# Designing a minibinder against RuvC

The target is the crossover junction endodeoxyribonuclease RuvC from Desulfurella.

Target sequence: MKNLIILGIDPGSKTTAFGIVDCLNKTFYYDFVRLQNIKNFDDKIHAVFTKTQEVIENYDISEVAIEDVFYSVNIKSSLKLSEIKGAILAAVKNAHINIVHYSTREIKQAISGYGAASKAQLKFIVEKILNTKLDKLPLDVSDAISIALAHCSYKHTTSRIN

Starting binder sequence: SDAEEENRRRRKEELRELYGRMAEEIRRKIAENEAKARAGIDPARHRRRARSLRRDLRLLFANGELVLELVQ

Co-folded model of the target and the binder:
Amino acid sequence: MKNLIILGIDPGSKTTAFGIVDCLNKTFYYDFVRLQNIKNFDDKIHAVFTKTQEVIENYDISEVAIEDVFYSVNIKSSLKLSEIKGAILAAVKNAHINIVHYSTREIKQAISGYGAASKAQLKFIVEKILNTKLDKLPLDVSDAISIALAHCSYKHTTSRIN
Amino acid sequence: SDAEEENRRRRKEELRELYGRMAEEIRRKIAENEAKARAGIDPARHRRRARSLRRDLRLLFANGELVLELVQ
Repeated sequence: MKNLIILGIDPGSKTTAFGIVDCLNKTFYYDFVRLQNIKNFDDKIHAVFTKTQEVIENYDISEVAIEDVFYSVNIKSSLKLSEIKGAILAAVKNAHINIVHYSTREIKQAISGYGAASKAQLKFIVEKILNTKLDKLPLDVSDAISIALAHCSYKHTTSRIN
Repeated sequence: SDAEEENRRRRKEELRELYGRMAEEIRRKIAENEAKARAGIDPARHRRRARSLRRDLRLLFANGELVLELVQ
């Protein structure tokens, strides 16, 4: 069977997280980059770009799934997050990997069947799927794994429907 | 192993229990919106909300089965 290895990315200005899921063999990995202590924002952009390249090189990534930027009433925070997402997209496209974007609702619906599921419900489902506890990891790691699993689920559904 | 199979079965049962609780919450919200519509409180809006929730309930069960297939 051909491997289907999905990289899920949760962009964040404090931490950007990576969830790697082999949809067929049902193994998972994670990584993250802490940006909070990097003073210069241009250096945060470089760190995110570089880390994204490293993750892609370390795993045989088939496709990338990324969550839409969270809307905020604070325009400055929204712009910073969009710039971080832009750096991620550039690193992924430089590697010639297809990207799929998901809303928060789409991710929740894929994992739980319910687009308004609580964060606690979603985390519980992910932990049971992966047979692991995620409480001791950076908060964004659980979200990045969820994004990858959601894409696995959507690809599985599309394949079965034809 | 037998221990791994029992663990997988337990995790699936915990997920089914969660889906049952989520279904109960959705049904409660449907009842609330239908009651408001019957009481004449913005009835068109509440009927639309109830229809949306009924669609969510159907998707919960369909997608729940797909999620159970992902359990390691």

Every structure and binding effect described here is predicted rather than measured.

## Helix 1 and target Lys128

The first candidate has aspartate in place of the binder's Glu14, a helix 1 residue that rests against target Phe124 and Lys128 and forms a salt bridge with the lysine. The predicted effect is positive, and this becomes the best design so far. The shorter side chain keeps the same partners and the salt bridge, so the contacts do not explain the gain.

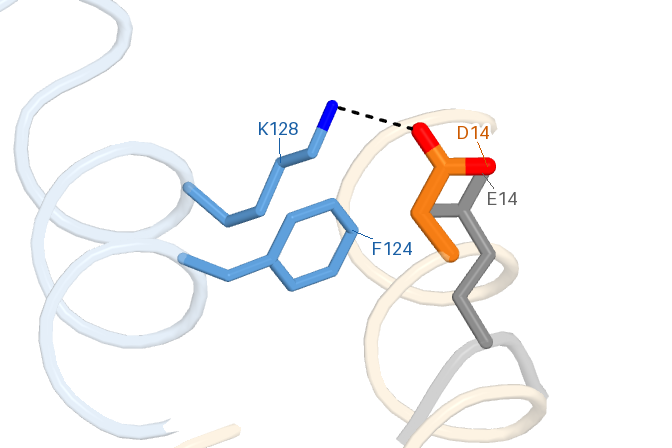
Aspartate in place of Glu14 beside target Phe124 and Lys128, with the old side chain gray, the new one orange and target residues blue. Dashes in these pictures mark polar contacts in a single prediction; the text goes by what most predictions agree on, which may be fewer bonds.

One turn earlier, valine goes in place of Arg11, which lies along target Lys128 and Asn131, hydrogen bonding to the backbone of the former and to the latter. By the model, this candidate is far less likely to bind. No reliable pose emerges, probably because valine has neither the reach nor the hydrogen bond donors of arginine. Arg11 stays.

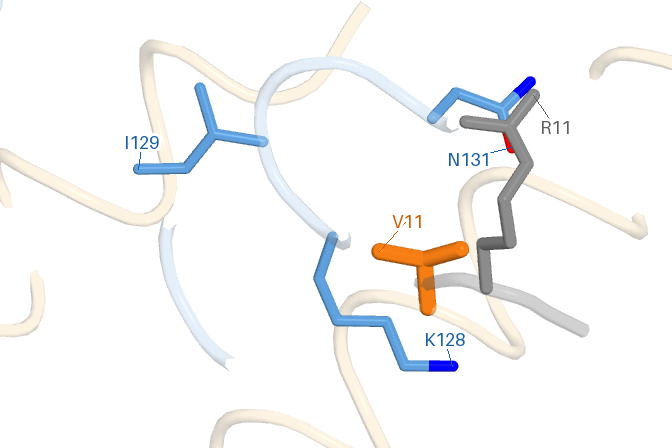
Valine in place of Arg11, with target Lys128, Ile129 and Asn131.

## The faces of both helices

The next candidate has histidine in place of Leu18, asparagine in place of Leu59 and arginine in place of Leu70. Leu18 sits against target Phe124 and Ile125; on helix 2, Leu59 grazes target Gln109 and Gly113, and Leu70 meets Lys26 and Ile129. The combination is predicted to stabilize the complex, and all three substitutions are carried forward.

His18 keeps the leucine's partners and adds target Gln121, hydrogen bonding to its backbone. Arg70 hydrogen bonds to target Ser153 and the backbone of Ala110, while Asn59 makes no lasting contact. The added polar bonds plausibly help, though no single substitution can take the credit.

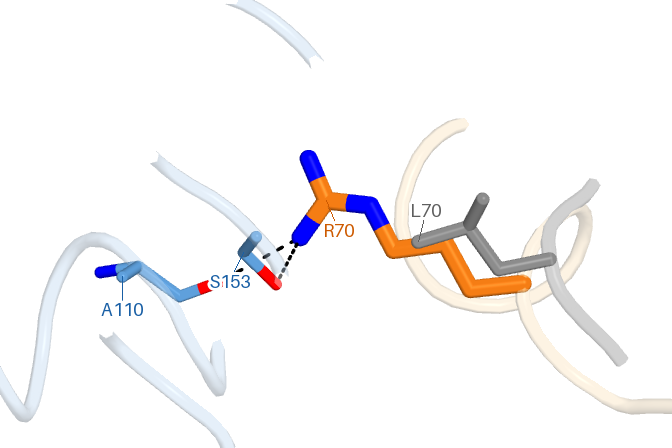
Arginine in place of Leu70, with target Ala110 and Ser153 and the old binder laid onto the new pose.

Back on helix 1, aspartate is tried in place of Leu15, which nestles among target Phe124, Ile125 and Lys128. The calculation strongly disfavors it, and leucine remains. The model cannot place this binder with confidence, likely because a short, charged side chain is costly to bury against a greasy surface.

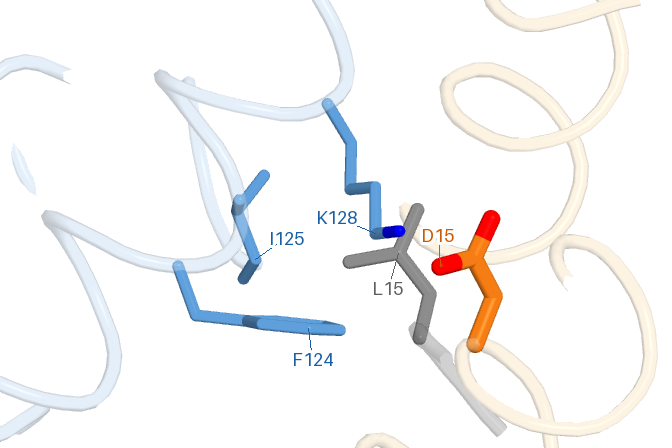
Aspartate in place of Leu15, with target Phe124, Ile125 and Lys128.

Another candidate puts tyrosine in place of the same Leu15, along with proline in place of Val71, a tail residue that only brushes target Lys128. The predicted effect is strongly negative, and neither is kept. Again there is no dependable pose. Tyrosine may be too bulky for the leucine's site, but proline's restriction of the backbone could also contribute.

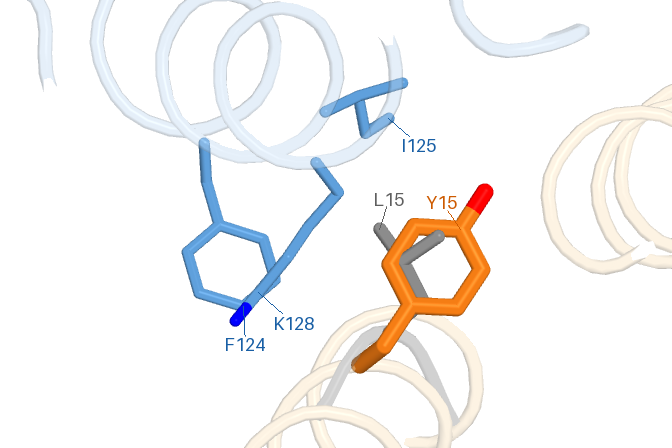
Tyrosine in place of Leu15, with target Phe124, Ile125 and Lys128.

Glutamate in place of Arg58 reverses the charge at a helix 2 position with no consistent target contact. Predicted binding is essentially unchanged, so the best design so far keeps arginine. Glutamate also stays clear of the target, which probably explains the indifference.

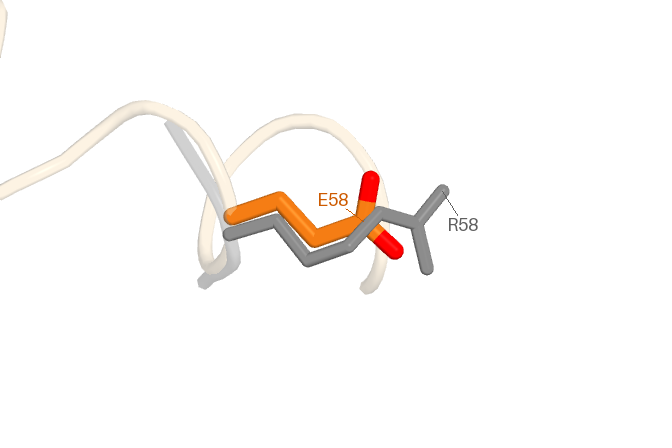
Glutamate in place of Arg58, with no target residue close enough to be drawn.

## The C-terminal tail and the helical contacts

Now glutamate returns in place of Asp14, the partner of target Phe124 and Lys128, and tryptophan goes in place of Gln72, the terminal residue, which skims target Leu24, Asn25 and Lys26. This candidate is favored by the calculation and becomes the best design so far.

Glu14 holds the salt bridge but loses Phe124. Trp72 settles among target Val21, Lys26, Thr27, Phe28, Ile129 and Leu130, and its backbone hydrogen bonds to that of Ile129. A broad indole ring suits this largely nonpolar site and is the likelier source of the gain, although it is not tested alone.

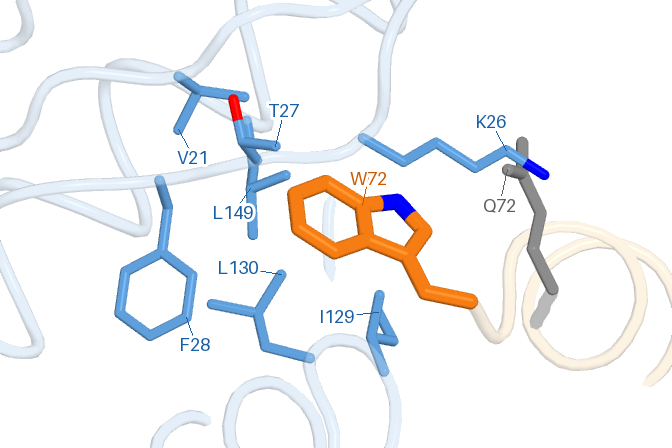
Tryptophan in place of Gln72, with target Val21, Lys26, Thr27, Phe28, Ile129, Leu130 and Leu149.

The following candidate has serine in place of Arg11, lysine in place of Asn63 and glutamine in place of Val71. Arg11 engages target Lys128 and Asn131, Asn63 on helix 2 hydrogen bonds to the backbone of target Gly113, and Val71 lightly touches target Lys128 and Ile129. The model finds it less likely to bind, and it is set aside.

The pose shifts. Ser11 hydrogen bonds to Lys128 but misses Asn131, Lys63 bonds to target Ser153 and the Ala110 backbone, and Gln71 finds no stable partner. The binder's Leu15 also loses target Ile125. The new bonds apparently fail to repay the loosening of helix 1.

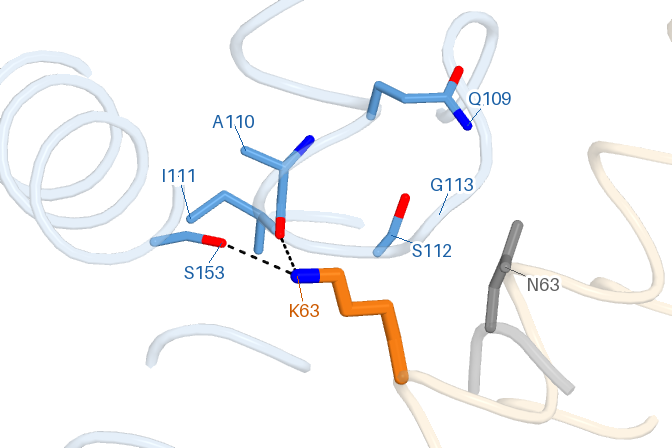
Lysine in place of Asn63, with target Gln109 through Gly113 and Ser153.

Tryptophan in place of Leu15 is paired with histidine in place of Val67. The leucine contacts target Phe124, Ile125 and Lys128, and the valine, on helix 2, rests on target Ser112. The pair is predicted to destabilize the complex greatly and is dropped. His67 reaches target Ile129 and hydrogen bonds to the Ile111 backbone, but Trp15 loses Phe124, and the binder's Arg11 no longer lies snugly along target Lys128 and Asn131. The large ring may be prying helix 1 out of position.

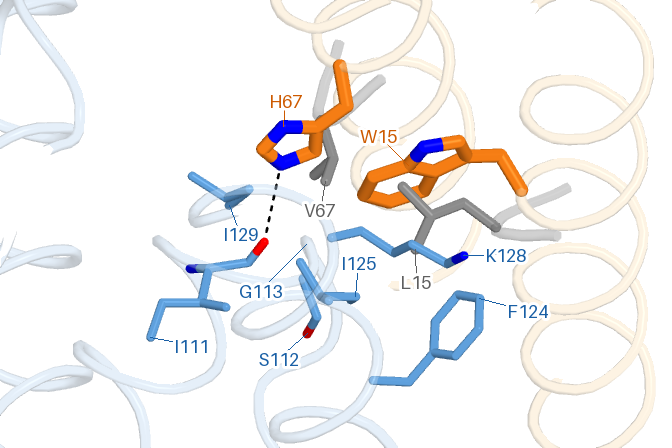
Tryptophan in place of Leu15 and histidine in place of Val67, with target Ile111, Ser112, Gly113, Phe124, Ile125, Lys128 and Ile129.

Tyrosine is next tried in place of Leu60, which leans from helix 2 onto target Tyr114. The predicted effect is negative and large, so Leu60 is retained. Tyr60 makes only glancing contact with target Gly113 and Tyr114, while the binder's Tyr19, Asn63 and Val67 lose interactions with target Ser112 and Gly113. The bigger side chain seems to disturb the fit along this stretch.

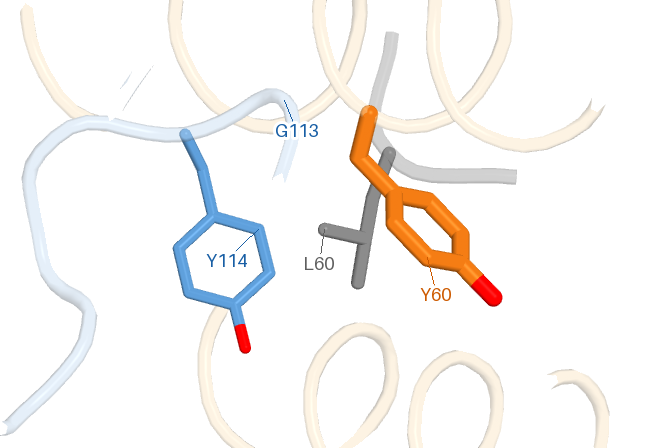
Tyrosine in place of Leu60, with target Gly113 and Tyr114.

Tyrosine in place of Arg11 comes with glutamine in place of Trp72, altering both the contact with target Lys128 and Asn131 and the ring lodged beside target Phe28 and Leu130. This candidate is much less likely to bind, by the model, and is not adopted. Tyr11 keeps both partners but lacks the bond to the Lys128 backbone, and Gln72 has no persistent contact. Either loss could matter.

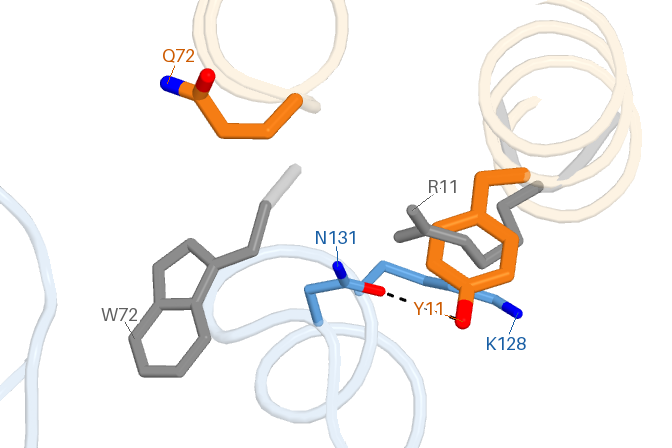
Glutamine in place of Trp72 and tyrosine in place of Arg11, with target Lys128 and Asn131 and the old binder laid onto the new pose.

A further candidate has serine in place of Asn63, which bonds to the target's Gly113 backbone, and isoleucine in place of Trp72, which fills the site by target Phe28. The calculation disfavors it, and both original residues stay. Ser63 touches Gly113 without the hydrogen bond. Ile72 keeps target Lys26, Leu130 and the backbone bond to Ile129, but gives up Val21, Thr27 and Phe28. Both replacements may simply be too small.

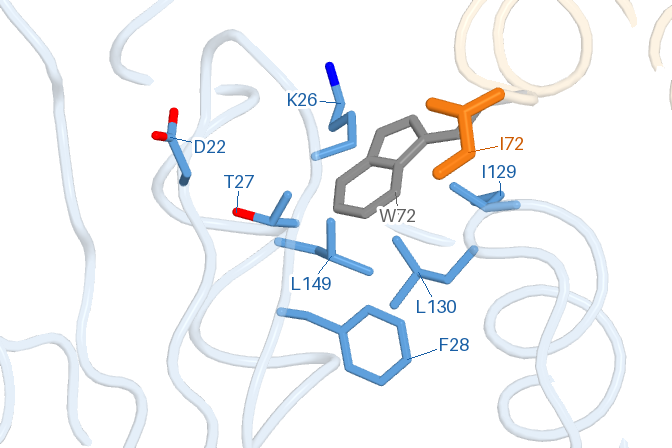
Isoleucine in place of Trp72, with target Asp22, Lys26, Thr27, Phe28, Ile129, Leu130 and Leu149.

## Contacts along the target's Ala110 to Asn131 segment

Lysine in place of Leu15 brings a positive charge to the position facing target Phe124, Ile125 and Lys128. It is predicted to destabilize the complex severely and is discarded. No convincing pose results. With both charges and both large aromatics faring badly, the site appears to need a nonpolar side chain of moderate size.

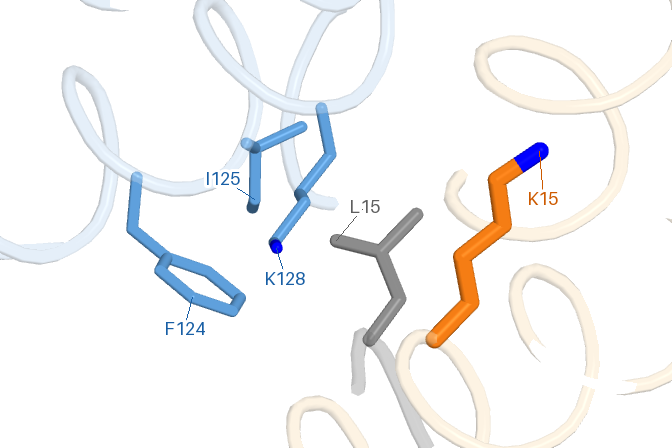
Lysine in place of Leu15, with target Phe124, Ile125 and Lys128.

Methionine goes in place of Arg70, which hydrogen bonds to the backbone of target Ala110. The predicted effect is negative, and arginine remains. Met70 lies against target Ile129, Leu149 and Ser153 but loses the hydrogen bond, and the binder's Leu60 slips off target Tyr114. A long donor seems more valuable here than nonpolar contact, consistent with the earlier candidate that replaced leucine.

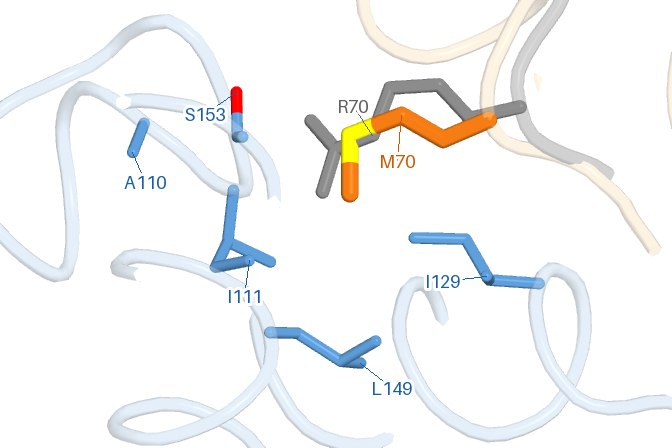
Methionine in place of Arg70, with target Ala110, Ile111, Ile129, Leu149 and Ser153.

Tyrosine is tried in place of His18, which touches target Gln121, Phe124 and Ile125 and bonds to the Gln121 backbone. The model rates this candidate less likely to bind, so histidine stays. Tyr18 meets the same residues without the hydrogen bond. Histidine's ring nitrogen probably supplies a well-placed donor that neither tyrosine nor leucine can match.

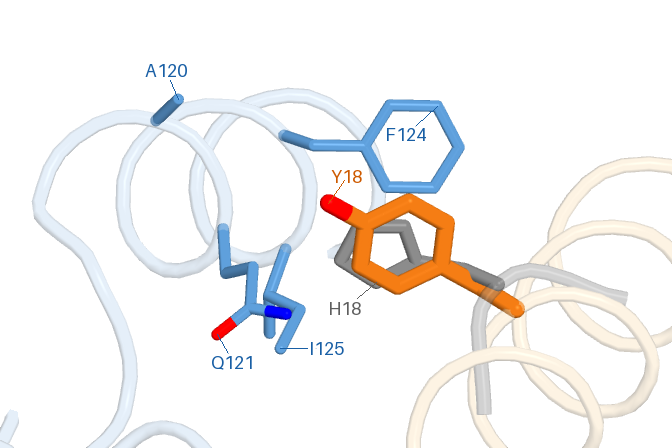
Tyrosine in place of His18, with target Ala120, Gln121, Phe124 and Ile125.

Another helix 1 candidate has proline in place of Asn7, arginine in place of Tyr19 and leucine in place of Glu25. The old residues hydrogen bond to target Asn131, the Ser112 backbone and Gln121, respectively. The set is heavily disfavored by the calculation and is not kept. The pose becomes uncertain; lost bonds or a proline kink could be responsible, but the effects cannot be separated.

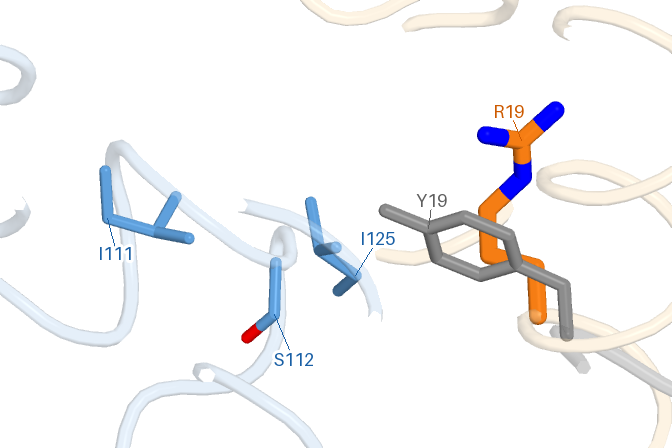
Arginine in place of Tyr19, with target Ile111, Ser112 and Ile125.

Glycine in place of Asp56, which rests on target Tyr114 from helix 2, is combined with alanine in place of Val71, which grazes target Lys128 and Ile129. The predicted effect is sharply negative, and both are rejected. Ala71 sits against Ile129, but Gly56 hardly reaches Tyr114, and the binder's Asn63 and Val67 lose interactions with target Gly113 and Ser112. Glycine may weaken the helix as well as removing a contact.

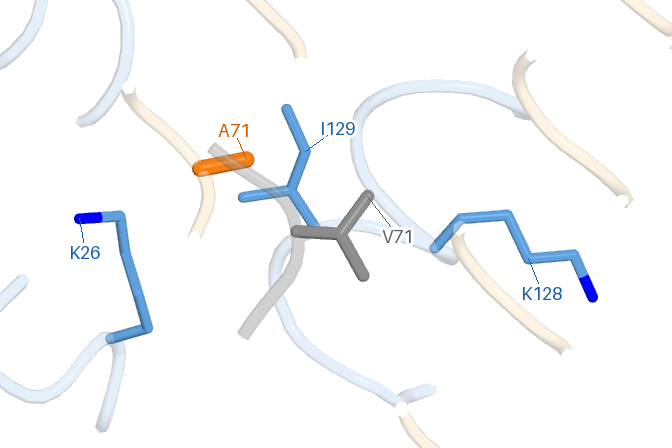
Alanine in place of Val71, with target Lys26, Lys128 and Ile129.

## What RuvC wants from a binder

The best design overall carries His18, Asn59, Arg70 and Trp72, with Glu14 restored. The model places it confidently and finds it far more likely to bind than the starting design.

Final binder sequence: SDAEEENRRRRKEELREHYGRMAEEIRRKIAENEAKARAGIDPARHRRRARSLRRDLRNLFANGELVLERVW

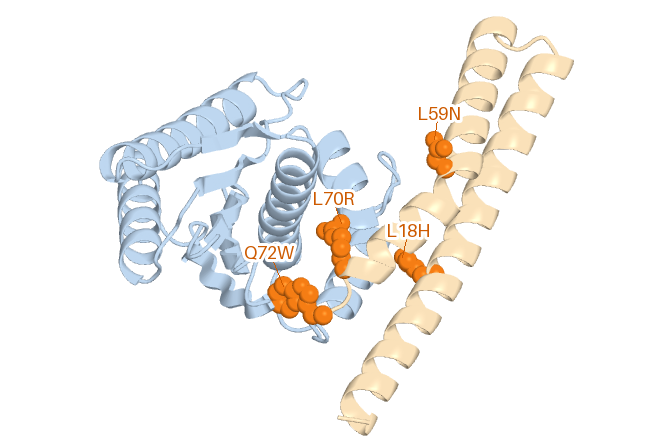
The final complex, with the target pale blue, the binder pale orange and side chains that differ from the start as orange spheres.

On binder helix 1, the predictions favor leucine at 15 against target Phe124 and Ile125, flanked by arginine at 11 reaching Lys128 and Asn131 and histidine at 18 bonding to the Gln121 backbone. Either acidic residue at 14 can pair with target Lys128.

On helix 2, they favor leucine at 60 against target Tyr114 and arginine at 70 bonding to the target's Ala110 backbone. Asparagine at 63, beside target Gly113, and tryptophan at 72, in the site by target Phe28 and Leu130, are supported only by combined substitutions. Binder position 58 tolerates either charge.

The calculations argue against charge at 15, large aromatics at 15 or 60, and replacements that give up the hydrogen bonds to the target backbone at 11, 18 or 70.